Client: Here is the target, the PTS ascorbate transporter subunit IIB from Aerococcus christensenii, possibly just one domain of it: MLKIVAACGNGMGSSLMVKLKIESVCQEMGIDAHIDHMSIGDAKNVYRNYDIIICSQALLHNFSQLENIKVIGLRNLLSTEEIKEKFIENDIK
And here is the antibody we start from, a heavy chain (HC) and a light chain (LC), each numbered straight through from its first residue: VH: EVQLVQSGAEVKKPGESLRISCKGSGYTFTKFYIEWVRQMPGKGLEWMGDIYPKFSRKTYSPSFQGHVTISADKSISTAYLQWSSLKASDTAMYYCARDSEENPYAFEYWGQGTLVTVSS VL: DIVMTQTPLSLPVTPGEPASISCKSSQSLFREDIGKYDLTWYLQKPGQSPQLLIYWASKRFSGVPDRFSGSGSGTDFTLKISRVEAEDVGVYYCQNYLDGLATFGQGTKLEIK

Co-folded model of the target and the binder:
Amino acid sequence: MLKIVAACGNGMGSSLMVKLKIESVCQEMGIDAHIDHMSIGDAKNVYRNYDIIICSQALLHNFSQLENIKVIGLRNLLSTEEIKEKFIENDIK
Amino acid sequence: EVQLVQSGAEVKKPGESLRISCKGSGYTFTKFYIEWVRQMPGKGLEWMGDIYPKFSRKTYSPSFQGHVTISADKSISTAYLQWSSLKASDTAMYYCARDSEENPYAFEYWGQGTLVTVSS
Amino acid sequence: DIVMTQTPLSLPVTPGEPASISCKSSQSLFREDIGKYDLTWYLQKPGQSPQLLIYWASKRFSGVPDRFSGSGSGTDFTLKISRVEAEDVGVYYCQNYLDGLATFGQGTKLEIK
Repeated sequence: MLKIVAACGNGMGSSLMVKLKIESVCQEMGIDAHIDHMSIGDAKNVYRNYDIIICSQALLHNFSQLENIKVIGLRNLLSTEEIKEKFIENDIK
Repeated sequence: EVQLVQSGAEVKKPGESLRISCKGSGYTFTKFYIEWVRQMPGKGLEWMGDIYPKFSRKTYSPSFQGHVTISADKSISTAYLQWSSLKASDTAMYYCARDSEENPYAFEYWGQGTLVTVSS
Repeated sequence: DIVMTQTPLSLPVTPGEPASISCKSSQSLFREDIGKYDLTWYLQKPGQSPQLLIYWASKRFSGVPDRFSGSGSGTDFTLKISRVEAEDVGVYYCQNYLDGLATFGQGTKLEIK
């Protein structure tokens, strides 16, 4: 089971909606995943519990120093099309 | 160095087809959107749409939906803007642009522009 | 669609004096996922392609002189030039890319009077 975290720059506001979009894509693609959502800072503190961090492309630099984790940047976090493309691009199964 | 090089100026008649190009170099072409921007003579900038070349995923401005076709050939790092039937009102300068890696909503690199003139 | 309204549309300025350009949007440009305003300024000098000046409302792009500054929040944004130089002539555009659609303001033509 994959562990995925959606990380947002402005706290918890829109991160729930991003989590729901990621869950929708995982269901469509048949991926067995658990998706959490939290702030950038919290995600950096707990990233070892996750396989994948998903955030805005503009915030990728916050995670540049982390090891053993895949970090995926999105231009439109609410686009299920883009999320699916990034999963394909990064070989997420 | 990142560069966007566009095809040369075109002089066309109404009803003719046209495809103009934008070749990207100095970066991984499939990792960035290409944006198309129209500027009519003496007028401002108008965003026409974008393409993510790896998956040919396109978004059109509502004003241009159905009027132009955006495409890409990733094997030669080239994006295209195409009309099936030009109108005199398509006379304009057309720019391609690439987003910034740091800010994907800002257009950091611009082509030199392609002047399209459509007249009888 | 988000409407971007620039004022003034024409701005004659005496060299060495300040200039101020307003950009107003029909809705907030705040991106909650990033915590910043999606507002970008470009300059198009005569006969040239546009060039990036400022992004995130207030961050100067690399190589842009510090006489250029951006400010604003919500729906109201301003580009200021503290001392206009001859090389600053051209048309200034604001732009956002919210909801997957980019929109430019109408442009402000800055001229030396």
Where on the target does it sit?

Consultant: Around target Arg75. HC Glu35 and HC Asp50 form salt bridges with it, while HC Tyr33, HC Tyr105 and LC Tyr97 pack on it. To one side, HC Tyr52, Lys54, Phe55 and Arg57 meet a target helix rich in glutamate (Glu81, Glu85, Glu89). To the other, the first light-chain loop lies along target Gly9 and Asn10, and LC Ile34 and Trp56 reach Ala58. All structures and outcomes here are model predictions, and experiments might show something different.

Client: The first variant has four changes, all in the heavy chain: glycine in place of Glu35, arginine in place of Lys54, alanine in place of Asp99 and phenylalanine in place of Tyr105. How does it do?

Consultant: It scores below the starting design, which remains the best design so far. HC Glu35 loses its salt bridge with target Arg75, since glycine has no side chain to offer. Arg54 still packs on target Glu89 but no longer forms the salt bridge Lys54 had. Phe105 still packs on Arg75, without the hydrogen bond that Tyr105 makes to that residue's backbone. Asp99 had only a marginal contact to lose. The likeliest reason is lost polar and charged pairing, though the four changes can't be separated.

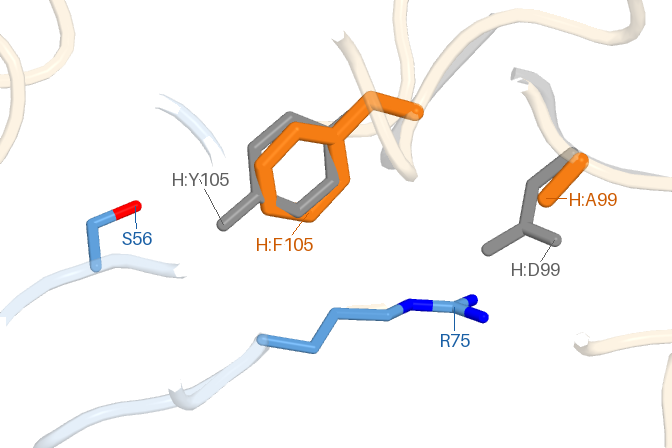
HC Tyr105 to phenylalanine and HC Asp99 to alanine, near target Ser56 and Arg75; old side chains are gray, new ones orange and target residues blue. The close-ups each come from a single predicted structure, whose polar contacts are dashed; the text follows the consensus of the predictions, so the two can differ.

Client: Next, two changes in the third heavy-chain loop: arginine in place of HC Ser100 and serine in place of HC Glu102.

Consultant: The modelled interface improves, and both changes are carried forward. The contacts don't say why. Residue 100 only grazes target Gln57 before and after, and residue 102 does the same with Ala58. Any benefit may be indirect, and neither change can claim it alone.

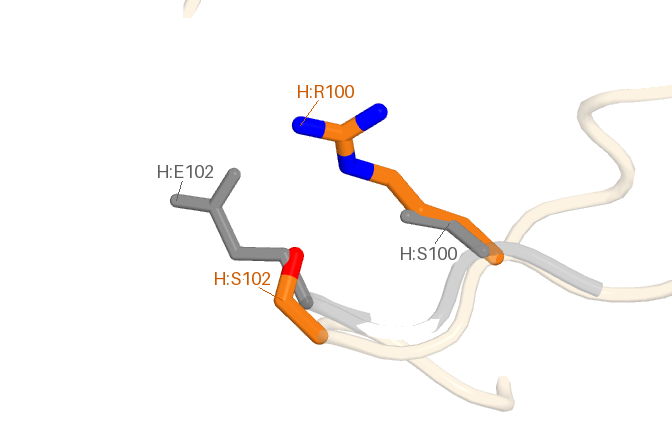
HC Ser100 to arginine and HC Glu102 to serine, with no target residue close enough to be drawn.

Client: What about leucine in place of HC Glu101, together with aspartate in place of LC Gly100?

Consultant: This variant is predicted to impair binding by a large margin, so the best design so far stands. HC Glu101 had a hydrogen bond from its backbone to target Gln57, and LC Gly100 had no steady contact. The model can't place the new variant reliably, so its contacts can't be read. Because the old bond came from the backbone, a new side chain need not remove it, and the contacts leave the drop unexplained.

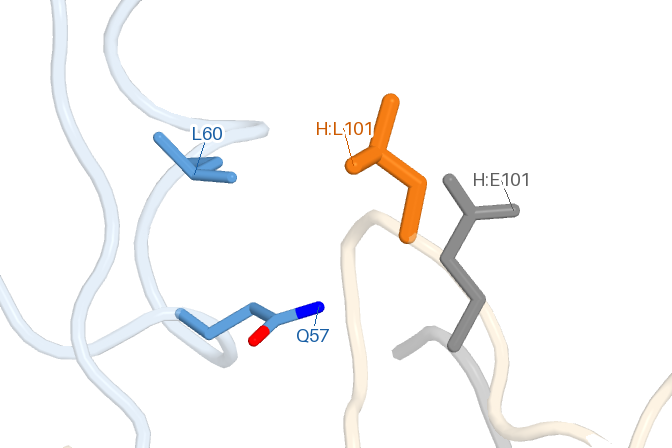
HC Glu101 to leucine, with target Gln57 and Leu60.

Client: The next variant has alanine in place of HC Asp50, asparagine in place of HC Lys54, glutamine in place of LC Glu32 and aspartate in place of LC Tyr97.

Consultant: A large predicted loss; none of the four is kept. Alanine gives up HC Asp50's salt bridge with target Arg75. The other sites hold on: Asn54 hydrogen-bonds to Glu89, Gln32 keeps the backbone pairing with Asn10 and adds another hydrogen bond, and Asp97 swaps packing on Arg75 for a salt bridge. HC Lys31 even gains a salt bridge with Glu89. Perhaps a charge at LC 97 can't stand in for both the charge at HC 50 and the lost aromatic ring.

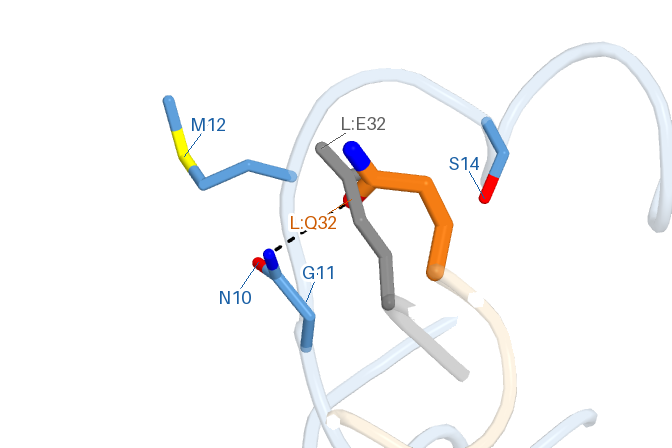
LC Glu32 to glutamine, with target Asn10, Gly11, Met12 and Ser14.

Client: Now leucine in place of HC Glu101 again, this time with valine in place of LC Ile34 and alanine in place of LC Phe61.

Consultant: The modelled interface deteriorates badly, and the best design so far is unchanged. LC Ile34 had packed on target Ser56 and Ala58, while LC Phe61 had no steady contact. No trustworthy placement comes out for the variant. Leucine at HC 101 is common to this variant and the earlier poor one, which casts suspicion on it without proving the point.

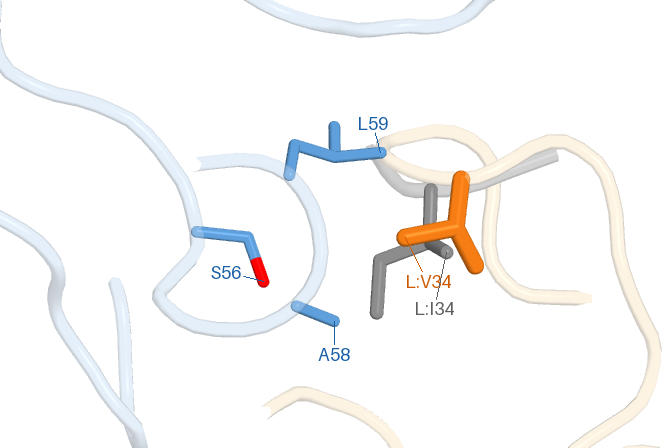
LC Ile34 to valine, laid onto the earlier design's pose, with target Ser56, Ala58 and Leu59.

Client: Then phenylalanine in place of HC Asp50, histidine in place of HC Tyr52 and alanine in place of LC Gly35?

Consultant: It scores far below the best design so far, and nothing carries over. HC Asp50 had its salt bridge with target Arg75, and HC Tyr52 a hydrogen bond to Glu89; LC Gly35 only brushed Asn10. The new arrangement is too uncertain to read. A plausible factor is that phenylalanine has no negative charge to offer Arg75.

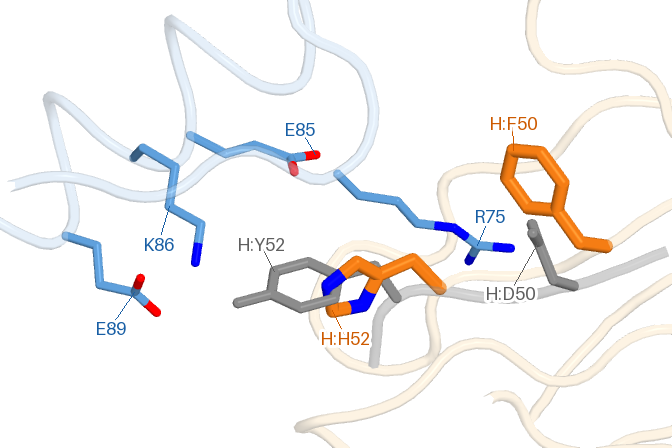
HC Tyr52 to histidine and HC Asp50 to phenylalanine, with target Arg75, Glu85, Lys86 and Glu89.

Client: The next one has threonine in place of HC Pro53, aspartate in place of LC Glu32 and aspartate in place of LC Gly100.

Consultant: Binding is predicted to improve, and all three changes join the best design so far. LC Asp100 now forms a salt bridge with target Arg75, and hydrogen-bonds to and packs on Asn76, where glycine did nothing steady. LC Asp32 loses the backbone pairing with Asn10 and only skims Gly9, Asn10 and Ser14. HC residue 53 has no steady contact either way. The added negative charge near Arg75 is the likely help, though the changes came together.

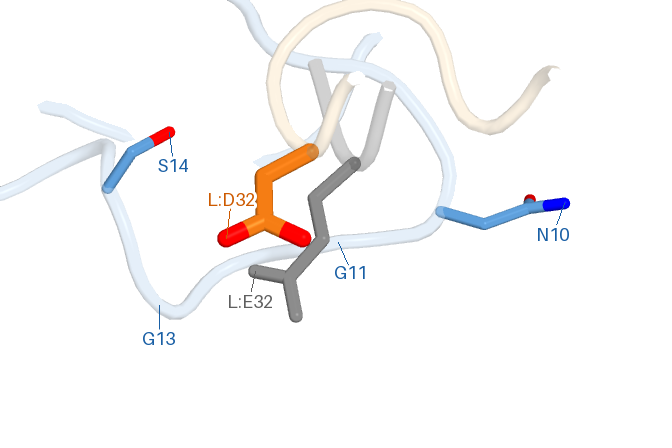
LC Glu32 to aspartate, with target Asn10, Gly11, Gly13 and Ser14.

Client: Next, lysine in place of HC Tyr33, leucine in place of HC Phe55 and asparagine in place of LC Asp100.

Consultant: The predicted loss is large, and the three changes are dropped. HC Tyr33 had packed on target Arg75, HC Phe55 on Glu85 and Ile88, and LC Asp100 had its new contacts with Arg75 and Asn76. The variant has no dependable modelled position. Lysine probably suits HC 33 poorly, as it sets a positive charge near the positive Arg75.

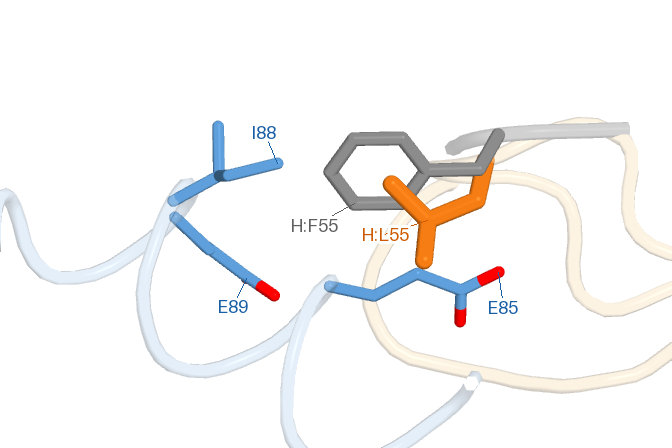
HC Phe55 to leucine, laid onto the earlier design's pose, with target Glu85, Ile88 and Glu89.

Client: And asparagine in place of HC Asp50, isoleucine in place of HC Tyr52 and tyrosine in place of LC Ile34?

Consultant: The modelled interaction gets much weaker, so the best design so far holds. At stake were HC Asp50's salt bridge with target Arg75, HC Tyr52's hydrogen bonds to Lys86 and Glu89, and LC Ile34's packing on Ser56 and Ala58. What replaces them can't be read with confidence. Asparagine is close to aspartate in size but uncharged, which may matter beside Arg75.

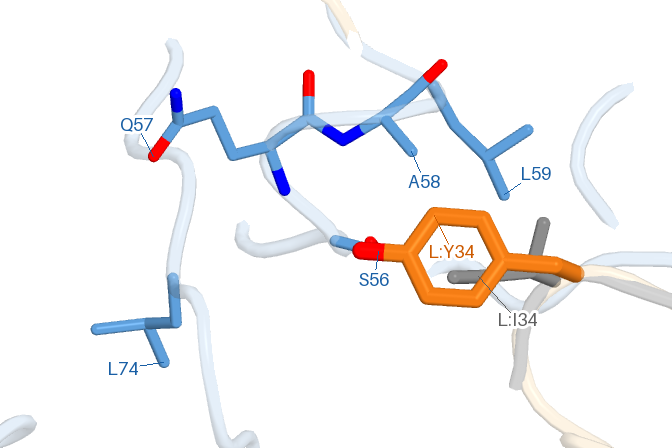
LC Ile34 to tyrosine, laid onto the earlier design's pose, with target Ser56, Gln57, Ala58, Leu59 and Leu74.

Client: Now histidine in place of HC Tyr33, arginine in place of HC Asp99 and arginine in place of LC Tyr97.

Consultant: Far below the best design so far, which stays as it is. HC Tyr33 and LC Tyr97 had both packed on target Arg75, the latter with a hydrogen bond too; HC Asp99 had no steady contact. Again the model settles on no reliable arrangement. Added arginines near Arg75 would be expected to repel it.

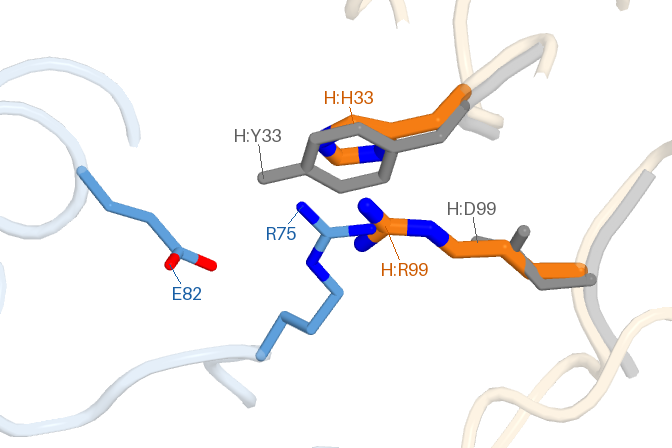
HC Tyr33 to histidine and HC Asp99 to arginine, laid onto the earlier design's pose, with target Arg75 and Glu82.

Client: Two changes next: histidine in place of HC Tyr105 and phenylalanine in place of LC Asp32.

Consultant: Binding is predicted to be severely impaired, and neither change is kept. His105 just grazes target Arg75, losing Tyr105's packing and its hydrogen bond to the Arg75 backbone. Phe32, by contrast, packs on Cys8, Ser14 and Val18 and pairs with Asn10 through the backbone. LC Arg31 and LC Ile34 also gain contacts, with Arg75 and Leu59. The new greasy packing evidently doesn't make up for the rest, and the weakened hold on Arg75 may be why.

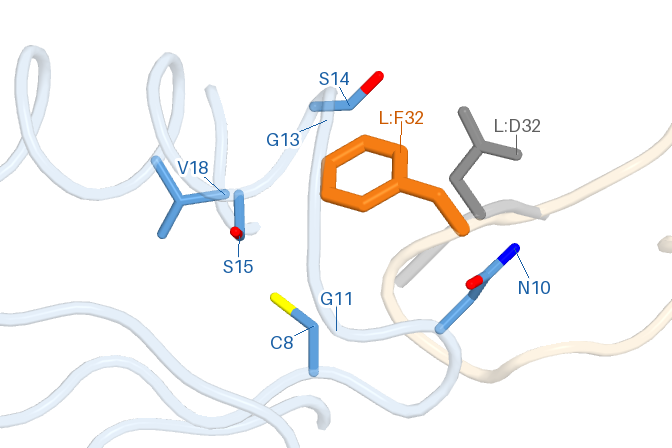
LC Asp32 to phenylalanine, with target Cys8, Asn10, Gly11, Gly13, Ser14, Ser15 and Val18.

Client: The next variant has glycine in place of HC Lys54, valine in place of LC Ile34, alanine in place of LC Phe61 and phenylalanine in place of LC Tyr97.

Consultant: This one scores above the best design so far and replaces it, with all four changes kept. Gly54 gives up the packing on target Glu89, but HC Tyr52 now packs on Glu85 and Glu89, and HC Phe55 reaches Glu89 as well. Val34 packs on Ala58 and Leu59. Phe97 keeps its packing on Arg75 without the hydrogen bond, while LC Asp33 loses its packing on Leu77. Fuller aromatic contact with the helix may explain the gain, but no single change can be credited.

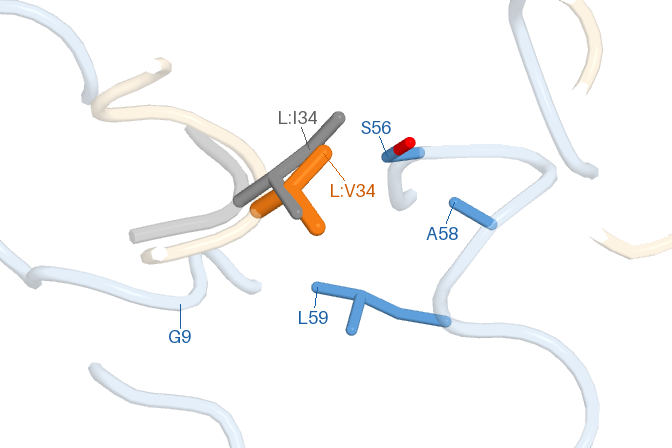
LC Ile34 to valine, with target Gly9, Ser56, Ala58 and Leu59.

Client: What of tryptophan in place of LC Asp32 and leucine in place of LC Phe97?

Consultant: No real change is predicted, so the best design so far is retained. Trp32 keeps the backbone pairing with target Asn10 and packs on Cys8, Ser14, Val18 and Leu78. Leu97, however, hardly meets Arg75, and HC Tyr52 and HC Arg57 lose packing on Glu85 and Glu82. Gains and losses may roughly cancel.

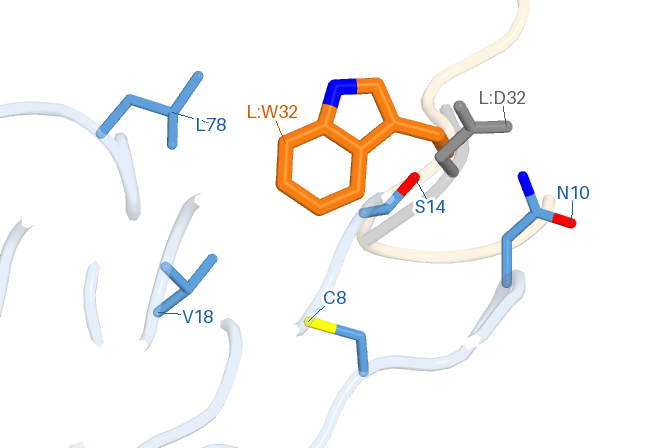
LC Asp32 to tryptophan, with target Cys8, Asn10, Ser14, Val18 and Leu78.

Client: Then phenylalanine in place of HC Glu101 with tyrosine in place of LC Val34?

Consultant: The modelled interface deteriorates sharply, and both changes are left out. Yet the contacts look richer. Phe101 keeps the backbone hydrogen bond to target Gln57 and packs on Gln57 and Leu60; Tyr34 packs on Ser56, Ala58 and Leu59 and hydrogen-bonds to the Ala58 backbone. LC Trp56 does lose Ala58, and LC Asp100 its packing on Asn76. Two larger side chains may crowd the site, but the contacts alone don't account for so large a drop.

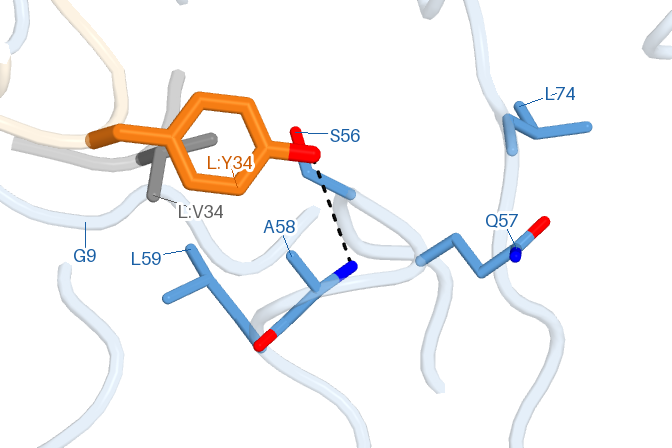
LC Val34 to tyrosine, with target Gly9, Ser56, Gln57, Ala58, Leu59 and Leu74.

Client: And tyrosine in place of HC Pro104, phenylalanine in place of HC Tyr105, serine in place of LC Asp32 and asparagine in place of LC Asp33?

Consultant: A large predicted loss, with nothing carried forward. HC Pro104 had packed on target Gln57, Ala58 and Arg75, and HC Tyr105 had packed on Arg75 and hydrogen-bonded to its backbone. LC Asp32 and Asp33 had paired with Asn10 and Gly9 through their backbones. The variant's position is too doubtful to show which contacts survive. Losing Tyr105's polar group may contribute.

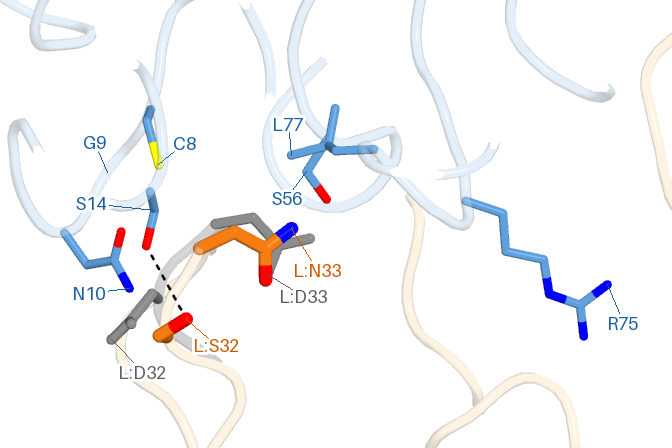
LC Asp33 to asparagine and LC Asp32 to serine, with target Cys8, Gly9, Asn10, Ser14, Ser56, Arg75 and Leu77.

Client: So which design comes out on top?

Consultant: The one with glycine at HC 54 and phenylalanine at LC 97, which also carries the changes kept before them. It is predicted to be far better than the starting design: VH: EVQLVQSGAEVKKPGESLRISCKGSGYTFTKFYIEWVRQMPGKGLEWMGDIYTGFSRKTYSPSFQGHVTISADKSISTAYLQWSSLKASDTAMYYCARDRESNPYAFEYWGQGTLVTVSS VL: DIVMTQTPLSLPVTPGEPASISCKSSQSLFRDDVGKYDLTWYLQKPGQSPQLLIYWASKRASGVPDRFSGSGSGTDFTLKISRVEAEDVGVYYCQNFLDDLATFGQGTKLEIK

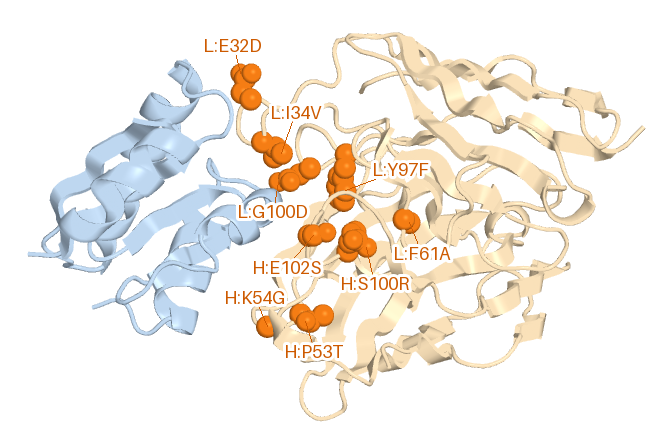
The whole final complex, target pale blue and binder pale orange, with side chains that differ from the start as orange spheres.

Client: What does this target want from a binder?

Consultant: Above all, the predictions favor a firm hold on target Arg75. That means negative charge at HC 35, HC 50 and LC 100, and aromatic side chains at HC 33, HC 105 and LC 97. At HC 105 tyrosine looks best, since variants with phenylalanine or histidine there all fall. At LC 97 phenylalanine serves well. Avoid adding positive charge around Arg75.

Against the glutamate-rich helix, keep HC Tyr52 and HC Phe55 for packing and HC Arg57 for its salt bridge with Glu85. HC 54 can be as small as glycine. Near Ala58, a compact greasy residue such as valine suits LC 34; both variants with tyrosine there do badly. HC Glu101 is best left alone, as every variant that replaces it fails, for reasons the contacts don't show. LC 32 is less clear: aspartate works, and tryptophan adds contacts without a predicted gain.

Most changes were tried in groups, so these are leanings rather than rules. The broadest one is that more contacts don't guarantee a better predicted design if the grip on Arg75 slips.